The target is TsaE from Bacteroidota, a protein involved in making the tRNA modification threonylcarbamoyladenosine.

Target sequence: MKIIINDVNRIHEAARRFVDHMDNRKVFAFYGTMGAGKTTFIKAVCETLGVEDVITSPTFAIVNEYRTKATQQPIYHFDFYRIKKLEEVYDMGYEDYFYSGALCFLEWPELVDDILPADAVKVSIAEQADGTRMLEY

The site of interest combines an exposed strand, nonpolar side chains and flanking acidic patches. The binder is a 67-residue miniprotein with two helices and three strands.

Starting sequence: RRFERVADRLRRDLEDEFRDVRLLSSRVRNGRFWFKFRYTTRNGNTGTALLPYPDDDDERFFRRRRR

Folding the sequences together gives this model.
Amino acid sequence: MKIIINDVNRIHEAARRFVDHMDNRKVFAFYGTMGAGKTTFIKAVCETLGVEDVITSPTFAIVNEYRTKATQQPIYHFDFYRIKKLEEVYDMGYEDYFYSGALCFLEWPELVDDILPADAVKVSIAEQADGTRMLEY
Amino acid sequence: RRFERVADRLRRDLEDEFRDVRLLSSRVRNGRFWFKFRYTTRNGNTGTALLPYPDDDDERFFRRRRR
Repeated sequence: MKIIINDVNRIHEAARRFVDHMDNRKVFAFYGTMGAGKTTFIKAVCETLGVEDVITSPTFAIVNEYRTKATQQPIYHFDFYRIKKLEEVYDMGYEDYFYSGALCFLEWPELVDDILPADAVKVSIAEQADGTRMLEY
Repeated sequence: RRFERVADRLRRDLEDEFRDVRLLSSRVRNGRFWFKFRYTTRNGNTGTALLPYPDDDDERFFRRRRR
């Protein structure tokens, strides 16, 4: 599936389309270079799902759990940027999140690519030559 | 104890952004501490954050970010 983000003012339209096509899938891994728009898009998706306070500031957290009145389960937002070795992912207890039945949005998932659930969705996001962003999955 | 001082430092760092920061759990694995904190946002919503204790490389990273 392809979703075009024409500019930042239309990011919530793209997020709504993404949310409407999540179906019963839970784990979404976002691939892309620094500045491709991963965090901005994940924030928009979480906001579309009813999260009021998406964490985008520089904390040390590897996983942030969000809760709203609208969701029956938490939403987990991962940033693996600081993770240096796969052993750290095992040490944090990643299975409790990936197999919880809750939505998981992963930034910088390259180190964990081989341990993603079989039904995980790999989403690429890239800047196009015309300055728009394209999500592809 | 060193563990408690580290937990208090991390809690204070979180208190710069959040209210009602509380340590929920901790563990030590492979010489690294892992802390789970519960917090309340300025809008009154709750959340949790899982943090590793910084090693030497993380300490250098945090110093740069504080500039």

Every structure here is a prediction, and every effect on binding is estimated from the modelled interface rather than measured. Each variant is made from, and compared with, the best design so far, called the reference. The first reference is the starting design, which has no reliable placement on the target.

## Variant 1: positions 10, 27 and 32

The combination p.Leu10Phe/p.Arg27Gln/p.Arg32Gln is predicted to make a looser binder than the reference. It enlarges a nonpolar side chain in the first helix and removes a positive charge from each of the first two strands. Neither design docks convincingly, so contacts cannot explain the difference.

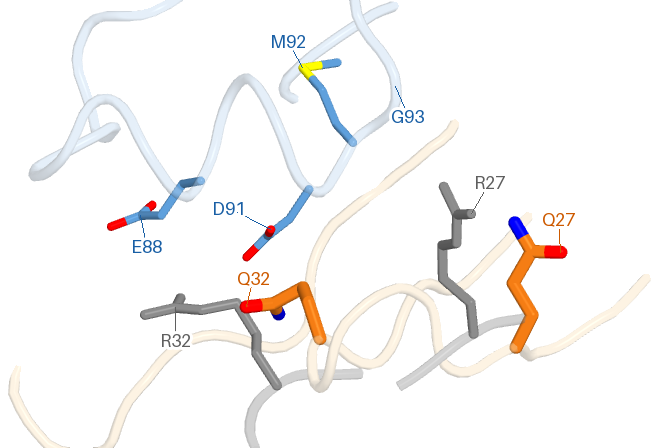
Mutations p.Arg27Gln/p.Arg32Gln, with old side chains in gray, new ones in orange, and target Glu88, Asp91, Met92 and Gly93 in blue. Dashes in these pictures mark polar contacts in a single prediction; only those that persist from model to model count as bonds in the text.

## Variant 2: position 49

Here p.Ala49Glu lowers predicted binding. A methyl group on the third strand gives way to a longer, negatively charged side chain. That might suit an acidic site poorly, but no dependable model of either complex supports the idea.

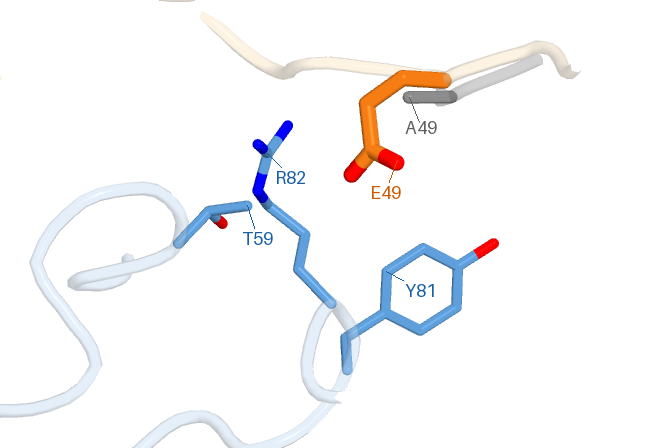
Mutation p.Ala49Glu near target Thr59, Tyr81 and Arg82, with the old binder laid onto the new pose.

## Variant 3: positions 32 and 51

Should p.Arg32Glu/p.Leu51Lys be made, recognition of the target is expected to deteriorate. One mutation reverses a charge on the second strand, and the other puts a charge in place of a hydrophobic group on the third. The binding mode remains unresolved, and the starting design stays the reference.

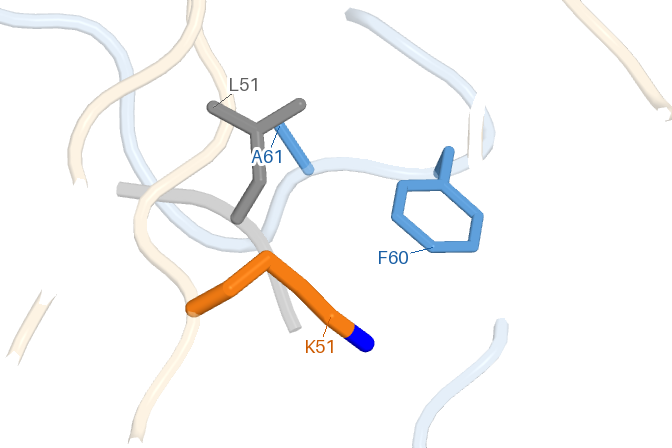
Mutation p.Leu51Lys beside target Phe60 and Ala61.

## Variant 4: position 52

The mutation p.Pro52Met is predicted to make a far tighter binder than the reference. The complex now takes a well-defined form, with Met52 on the binder's third strand resting against target Ile83 and Glu88.

Proline lacks an amide hydrogen and restricts the backbone, so removing it plausibly helps this strand pair with the target's. Methionine also brings a flexible nonpolar side chain, and either effect could matter. This variant becomes the reference.

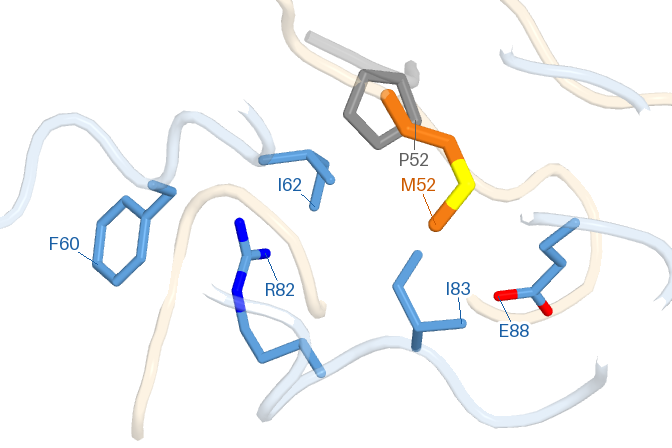
Mutation p.Pro52Met among target Phe60, Ile62, Arg82, Ile83 and Glu88.

## Variant 5: position 41

Here p.Thr41His lowers computed binding. Thr41, on the binder's second strand, lies against target Asp53 and hydrogen-bonds to it. Histidine still touches Asp53 but bonds to target Thr56 instead, while binder Asn43 loses its packing against Asp53. A small hydroxyl side chain seems to fit this carboxylate better than a ring does.

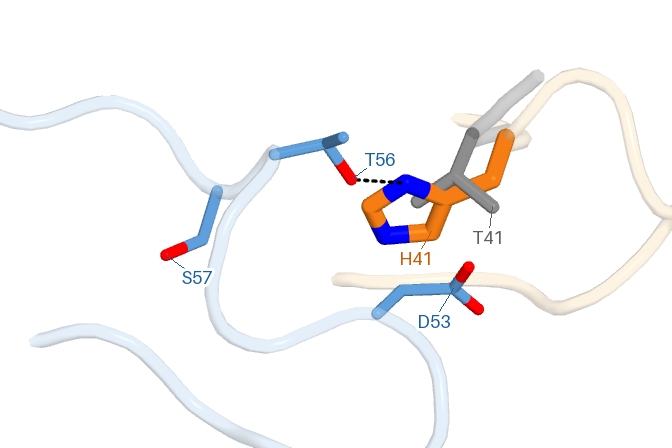
Mutation p.Thr41His with target Asp53, Thr56 and Ser57.

## Variant 6: positions 18, 29 and 34

Should p.Phe18Met/p.Arg29Asn/p.Trp34Val be made, recognition is predicted to deteriorate sharply. Trp34, on the binder's second strand, covers target Glu88, Asp91 and Met92, whereas valine only grazes Asp91, and the binder shifts. Binder Met18 retains the contact with target Ile55, and binder Asn29 retains that with Asp91, adding a hydrogen bond to its backbone. Losing the broad indole surface is the likeliest cause, although it is not tested alone.

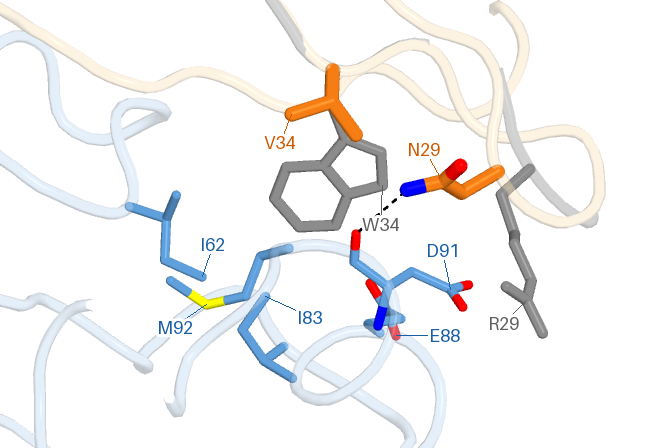
Mutations p.Trp34Val/p.Arg29Asn facing target Ile62, Ile83, Glu88, Asp91 and Met92.

## Variant 7: positions 27, 32 and 34

The set p.Arg27Gln/p.Arg32Tyr/p.Trp34Ala is expected to make a far looser binder. In the reference, binder Arg27 hydrogen-bonds to the backbone of target Asp91, binder Arg32 forms a salt bridge with target Glu88, and the tryptophan packs alongside. With all three replaced, no credible docking remains. Their shared hold on this helical patch appears important, but the individual contributions cannot be separated.

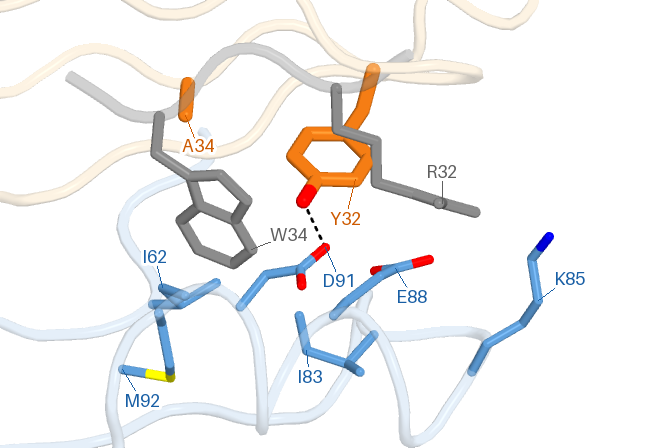
Mutations p.Arg32Tyr/p.Trp34Ala with target Lys85, Glu88, Asp91, Met92 and their neighbours.

## Variant 8: positions 39 and 45

Here p.Tyr39Val/p.Asn45Asp greatly lowers predicted binding. Binder Tyr39, on the second strand, only brushes the target in the reference, but binder Asn45, on the third, hydrogen-bonds to target Glu52 and Asp53. Aspartate cannot donate those bonds and brings a like charge to the two carboxylates. This may be why the variant finds no settled position, though the lost tyrosine could also matter.

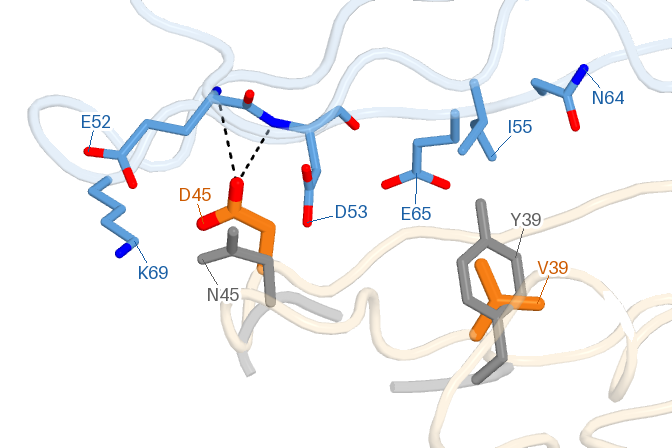
Mutations p.Asn45Asp/p.Tyr39Val near target Glu52, Asp53, Ile55, Asn64, Glu65 and Lys69.

## Variant 9: positions 18, 60 and 61

Should p.Phe18Thr/p.Arg60Lys/p.Phe61His be made, recognition is expected to continue essentially unaltered. Threonine in the binder's loop still meets target Ile55. In the second helix, binder residue 60 no longer sits near the like charge of target Lys84, and residue 61 gives up packing against target Phe60 and Arg82.

The binder shifts, bringing its Asp13 against target Pro58 and Thr59. Gains and losses may cancel, or these contacts may count for little. The mutations are not retained.

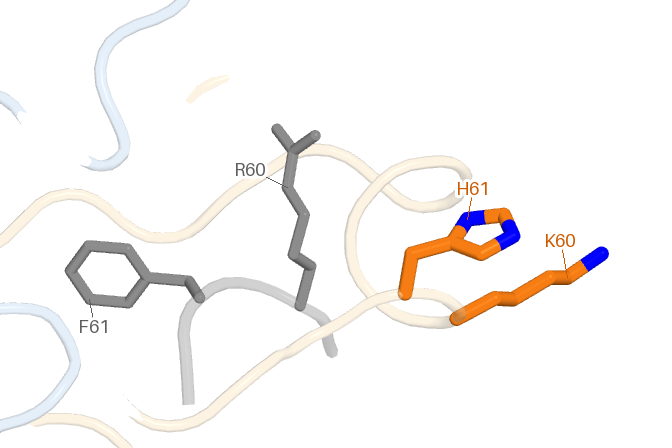
Mutations p.Phe61His/p.Arg60Lys, with the old binder laid onto the new pose and no target residue close enough to draw.

## Variant 10: position 27

The mutation p.Arg27Gly is predicted to make a much looser binder than the reference. It deletes the first-strand side chain that hydrogen-bonds to the backbone of target Asp91, and the complex becomes ill-defined. Glycine also tends to destabilize strands, so the cost may come from both the lost bond and a less stable binder sheet.

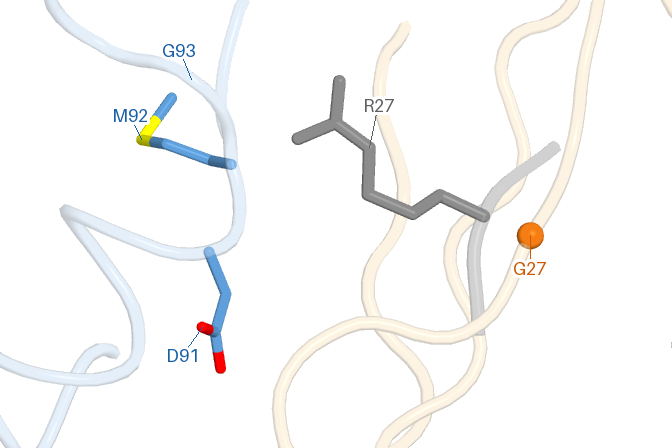
Mutation p.Arg27Gly near target Asp91, Met92 and Gly93, with the variant laid onto the earlier design's pose.

## Variant 11: positions 32 and 51

Here p.Arg32Gln/p.Leu51Gln lowers modelled binding steeply. In the reference, binder Arg32 pairs with target Glu88, and binder Leu51 lies against target Phe60 and Ala61. Glutamine supplies neither the charge of the first nor the hydrophobic surface of the second. Either loss could explain why the binder can no longer be placed reliably.

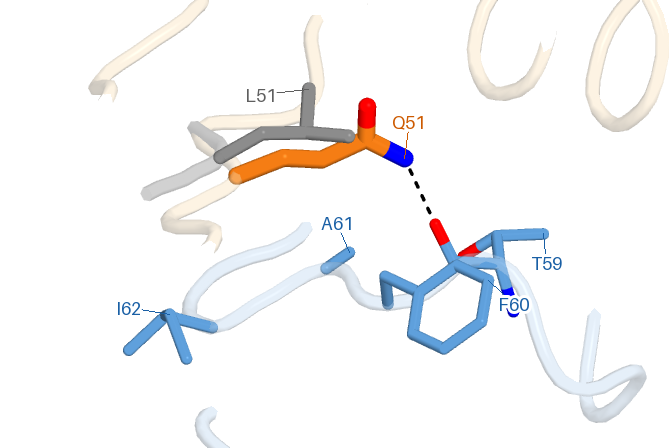
Mutation p.Leu51Gln beside target Thr59, Phe60, Ala61 and Ile62.

## Variant 12: positions 45, 61 and 64

Should p.Asn45Tyr/p.Phe61Tyr/p.Arg64Leu be made, recognition is predicted to deteriorate. Binder Tyr45 spreads over target Glu52, Asp53 and Lys69, but keeps only the hydrogen bond to Glu52, where asparagine bonds to both acids. In the binder's second helix, residue 61 loses steady contact while Leu64 reaches target Phe60. The added packing apparently fails to make up for what is lost.

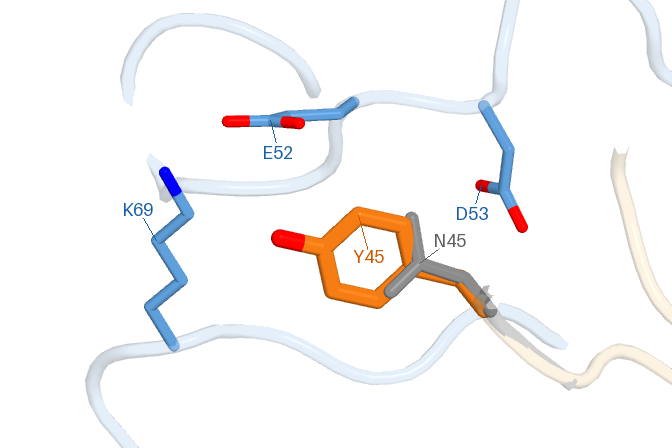
Mutation p.Asn45Tyr with target Glu52, Asp53 and Lys69.

## Variant 13: positions 43 and 50

The pair p.Asn43Gln/p.Leu50Ile is expected to make a far looser binder. Leu50, on the binder's third strand, makes backbone hydrogen bonds with target Ile62 and Val63 and nestles among target Val63, Met92 and Tyr97. Isoleucine, which branches closer to the backbone, keeps the bonds but loses Met92.

In the loop, binder Gln43 lacks asparagine's hydrogen bond to target Asp53, and the whole binder moves. Both mutations preserve chemical character, which suggests that exact shape matters at one or both positions.

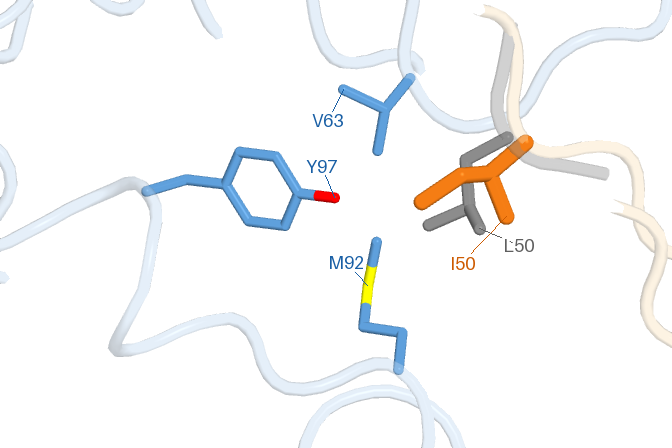
Mutation p.Leu50Ile among target Val63, Met92 and Tyr97.

## Variant 14: positions 27 and 48

Here p.Arg27Trp/p.Thr48Val raises predicted binding. Binder Trp27 preserves the hydrogen bond to the backbone of target Asp91 and adds packing against target Met92. Unlike glycine, tryptophan offers both a donor and a broad surface, so the position seems not to require a charge.

On the third strand, binder Val48 loses threonine's side-chain bond to target Glu65 but retains the backbone pairing and packing. Valine's preference for strands may also help. Both mutations enter the new reference.

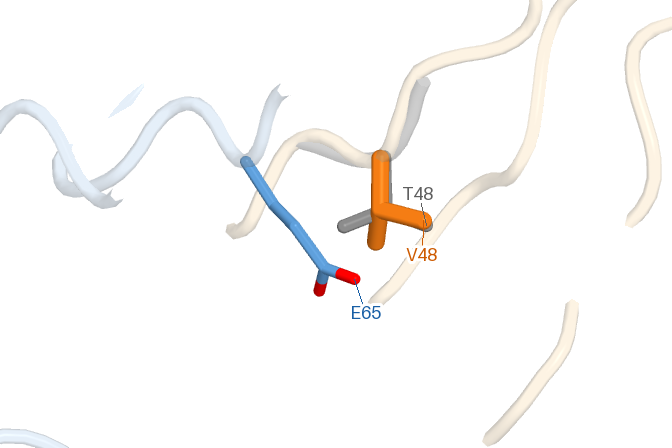
Mutation p.Thr48Val beside target Glu65.

## Variant 15: positions 45 and 48

Should p.Asn45Gln/p.Val48Thr be made, recognition is expected to deteriorate. Binder Thr48 regains its side-chain bond to target Glu65, but the longer Gln45 bonds only to the backbone of target Glu52 and lets go of target Asp53. Asparagine's reach may be the better match, valine may be preferable on the strand, or both.

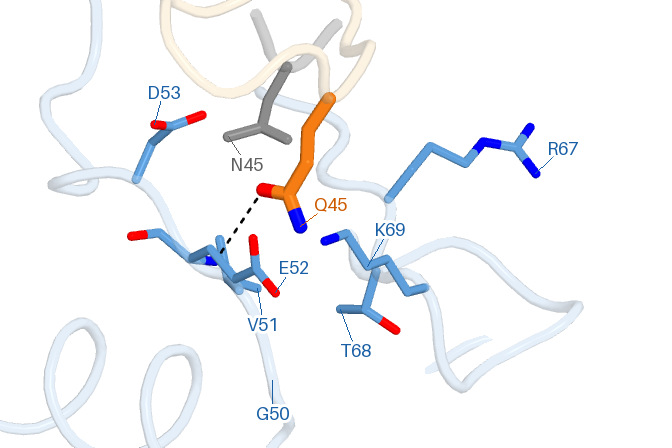
Mutation p.Asn45Gln near target Glu52, Asp53, Arg67, Lys69 and their neighbours.

## Variant 16: positions 32, 41 and 62

The set p.Arg32Tyr/p.Thr41Ser/p.Phe62Ala is predicted to make a looser binder than the reference. Binder Tyr32 still leans on target Glu88 but cannot form the salt bridge. Binder Ser41 keeps threonine's contacts with target Asp53, and Ala62 in the binder's second helix loses only a glancing contact with target Phe60. The missing charge pair is a plausible cause, though it is not isolated.

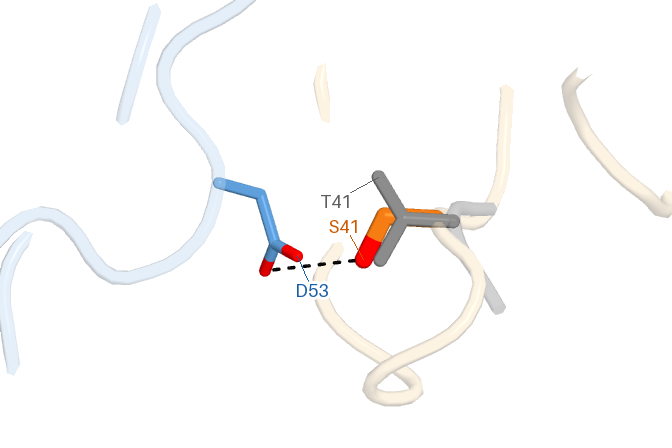
Mutation p.Thr41Ser beside target Asp53.

## Variant 17: positions 17 and 47

Here p.Glu17Gln/p.Gly47Thr lowers computed binding. Residue 17, in the binder's first helix, loses a faint contact with target Pro58, while residue 47, on its third strand, skims target Glu65 both before and after. The binder shifts and even gains a backbone bond between its Met52 and target Phe60. The contacts do not account for the decline.

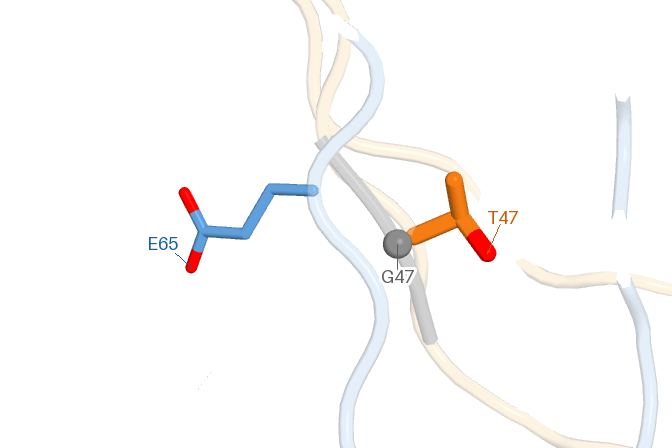
Mutation p.Gly47Thr beside target Glu65.

## Variant 18: positions 30, 49 and 61

Should p.Asn30His/p.Ala49Val/p.Phe61Tyr be made, recognition is predicted to improve. On the third strand, binder Val49 packs against target Pro58 and Ala61, where alanine makes only marginal contacts. In a loop, binder His30 keeps a hydrogen bond to target Asp91 and still touches target Glu87, though without bonding to it. Binder Tyr61 just reaches target Lys84.

The binder also resettles, placing its Leu10 on target Phe60 and its Leu14 on target Pro58. Fuller nonpolar coverage of this loop may explain the gain, but the three mutations share the credit and are all kept.

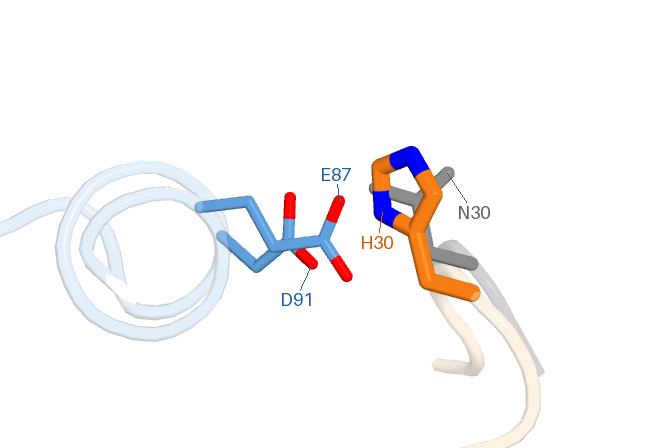
Mutation p.Asn30His with target Glu87 and Asp91.

## What the target asks of a binder

The best design overall is variant 18, which carries p.Arg27Trp/p.Asn30His/p.Thr48Val/p.Ala49Val/p.Pro52Met/p.Phe61Tyr. Its modelled interface is well defined, and it is predicted to bind far better than the starting design.

Final sequence: RRFERVADRLRRDLEDEFRDVRLLSSWVRHGRFWFKFRYTTRNGNTGVVLLMYPDDDDERYFRRRRR

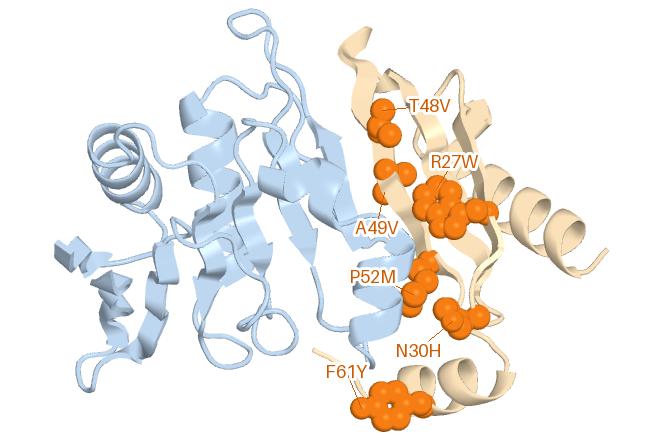
The whole final complex, with the target in pale blue, the binder in pale orange and the side chains that differ from the start as orange spheres.

The predictions favor a binder whose third strand, at positions 48 to 52, pairs with the target backbone between Phe60 and Glu65 and carries nonpolar side chains. Methionine in place of proline at 52 is the clearest single gain. Binder Leu50 fits against target Val63, Met92 and Tyr97, while binder Val49 and Leu51, helped by the first helix, cover the target loop around Pro58 and Phe60.

At the target's helical patch around Glu88, Asp91 and Met92, the models favor a large hydrogen-bond donor at binder position 27, arginine at 32 and tryptophan at 34. At the acidic loop holding target Glu52 and Asp53, they favor short neutral donors: binder Thr41, Asn43 and Asn45.

They disfavor proline at binder position 52, glycine at 27 and histidine at 41, each on the evidence of a single mutation. Combined mutations argue, less directly, against small residues at 34, loss of the positive charge at 32, isoleucine at 50, polar residues at 51, and longer or acidic side chains at 45.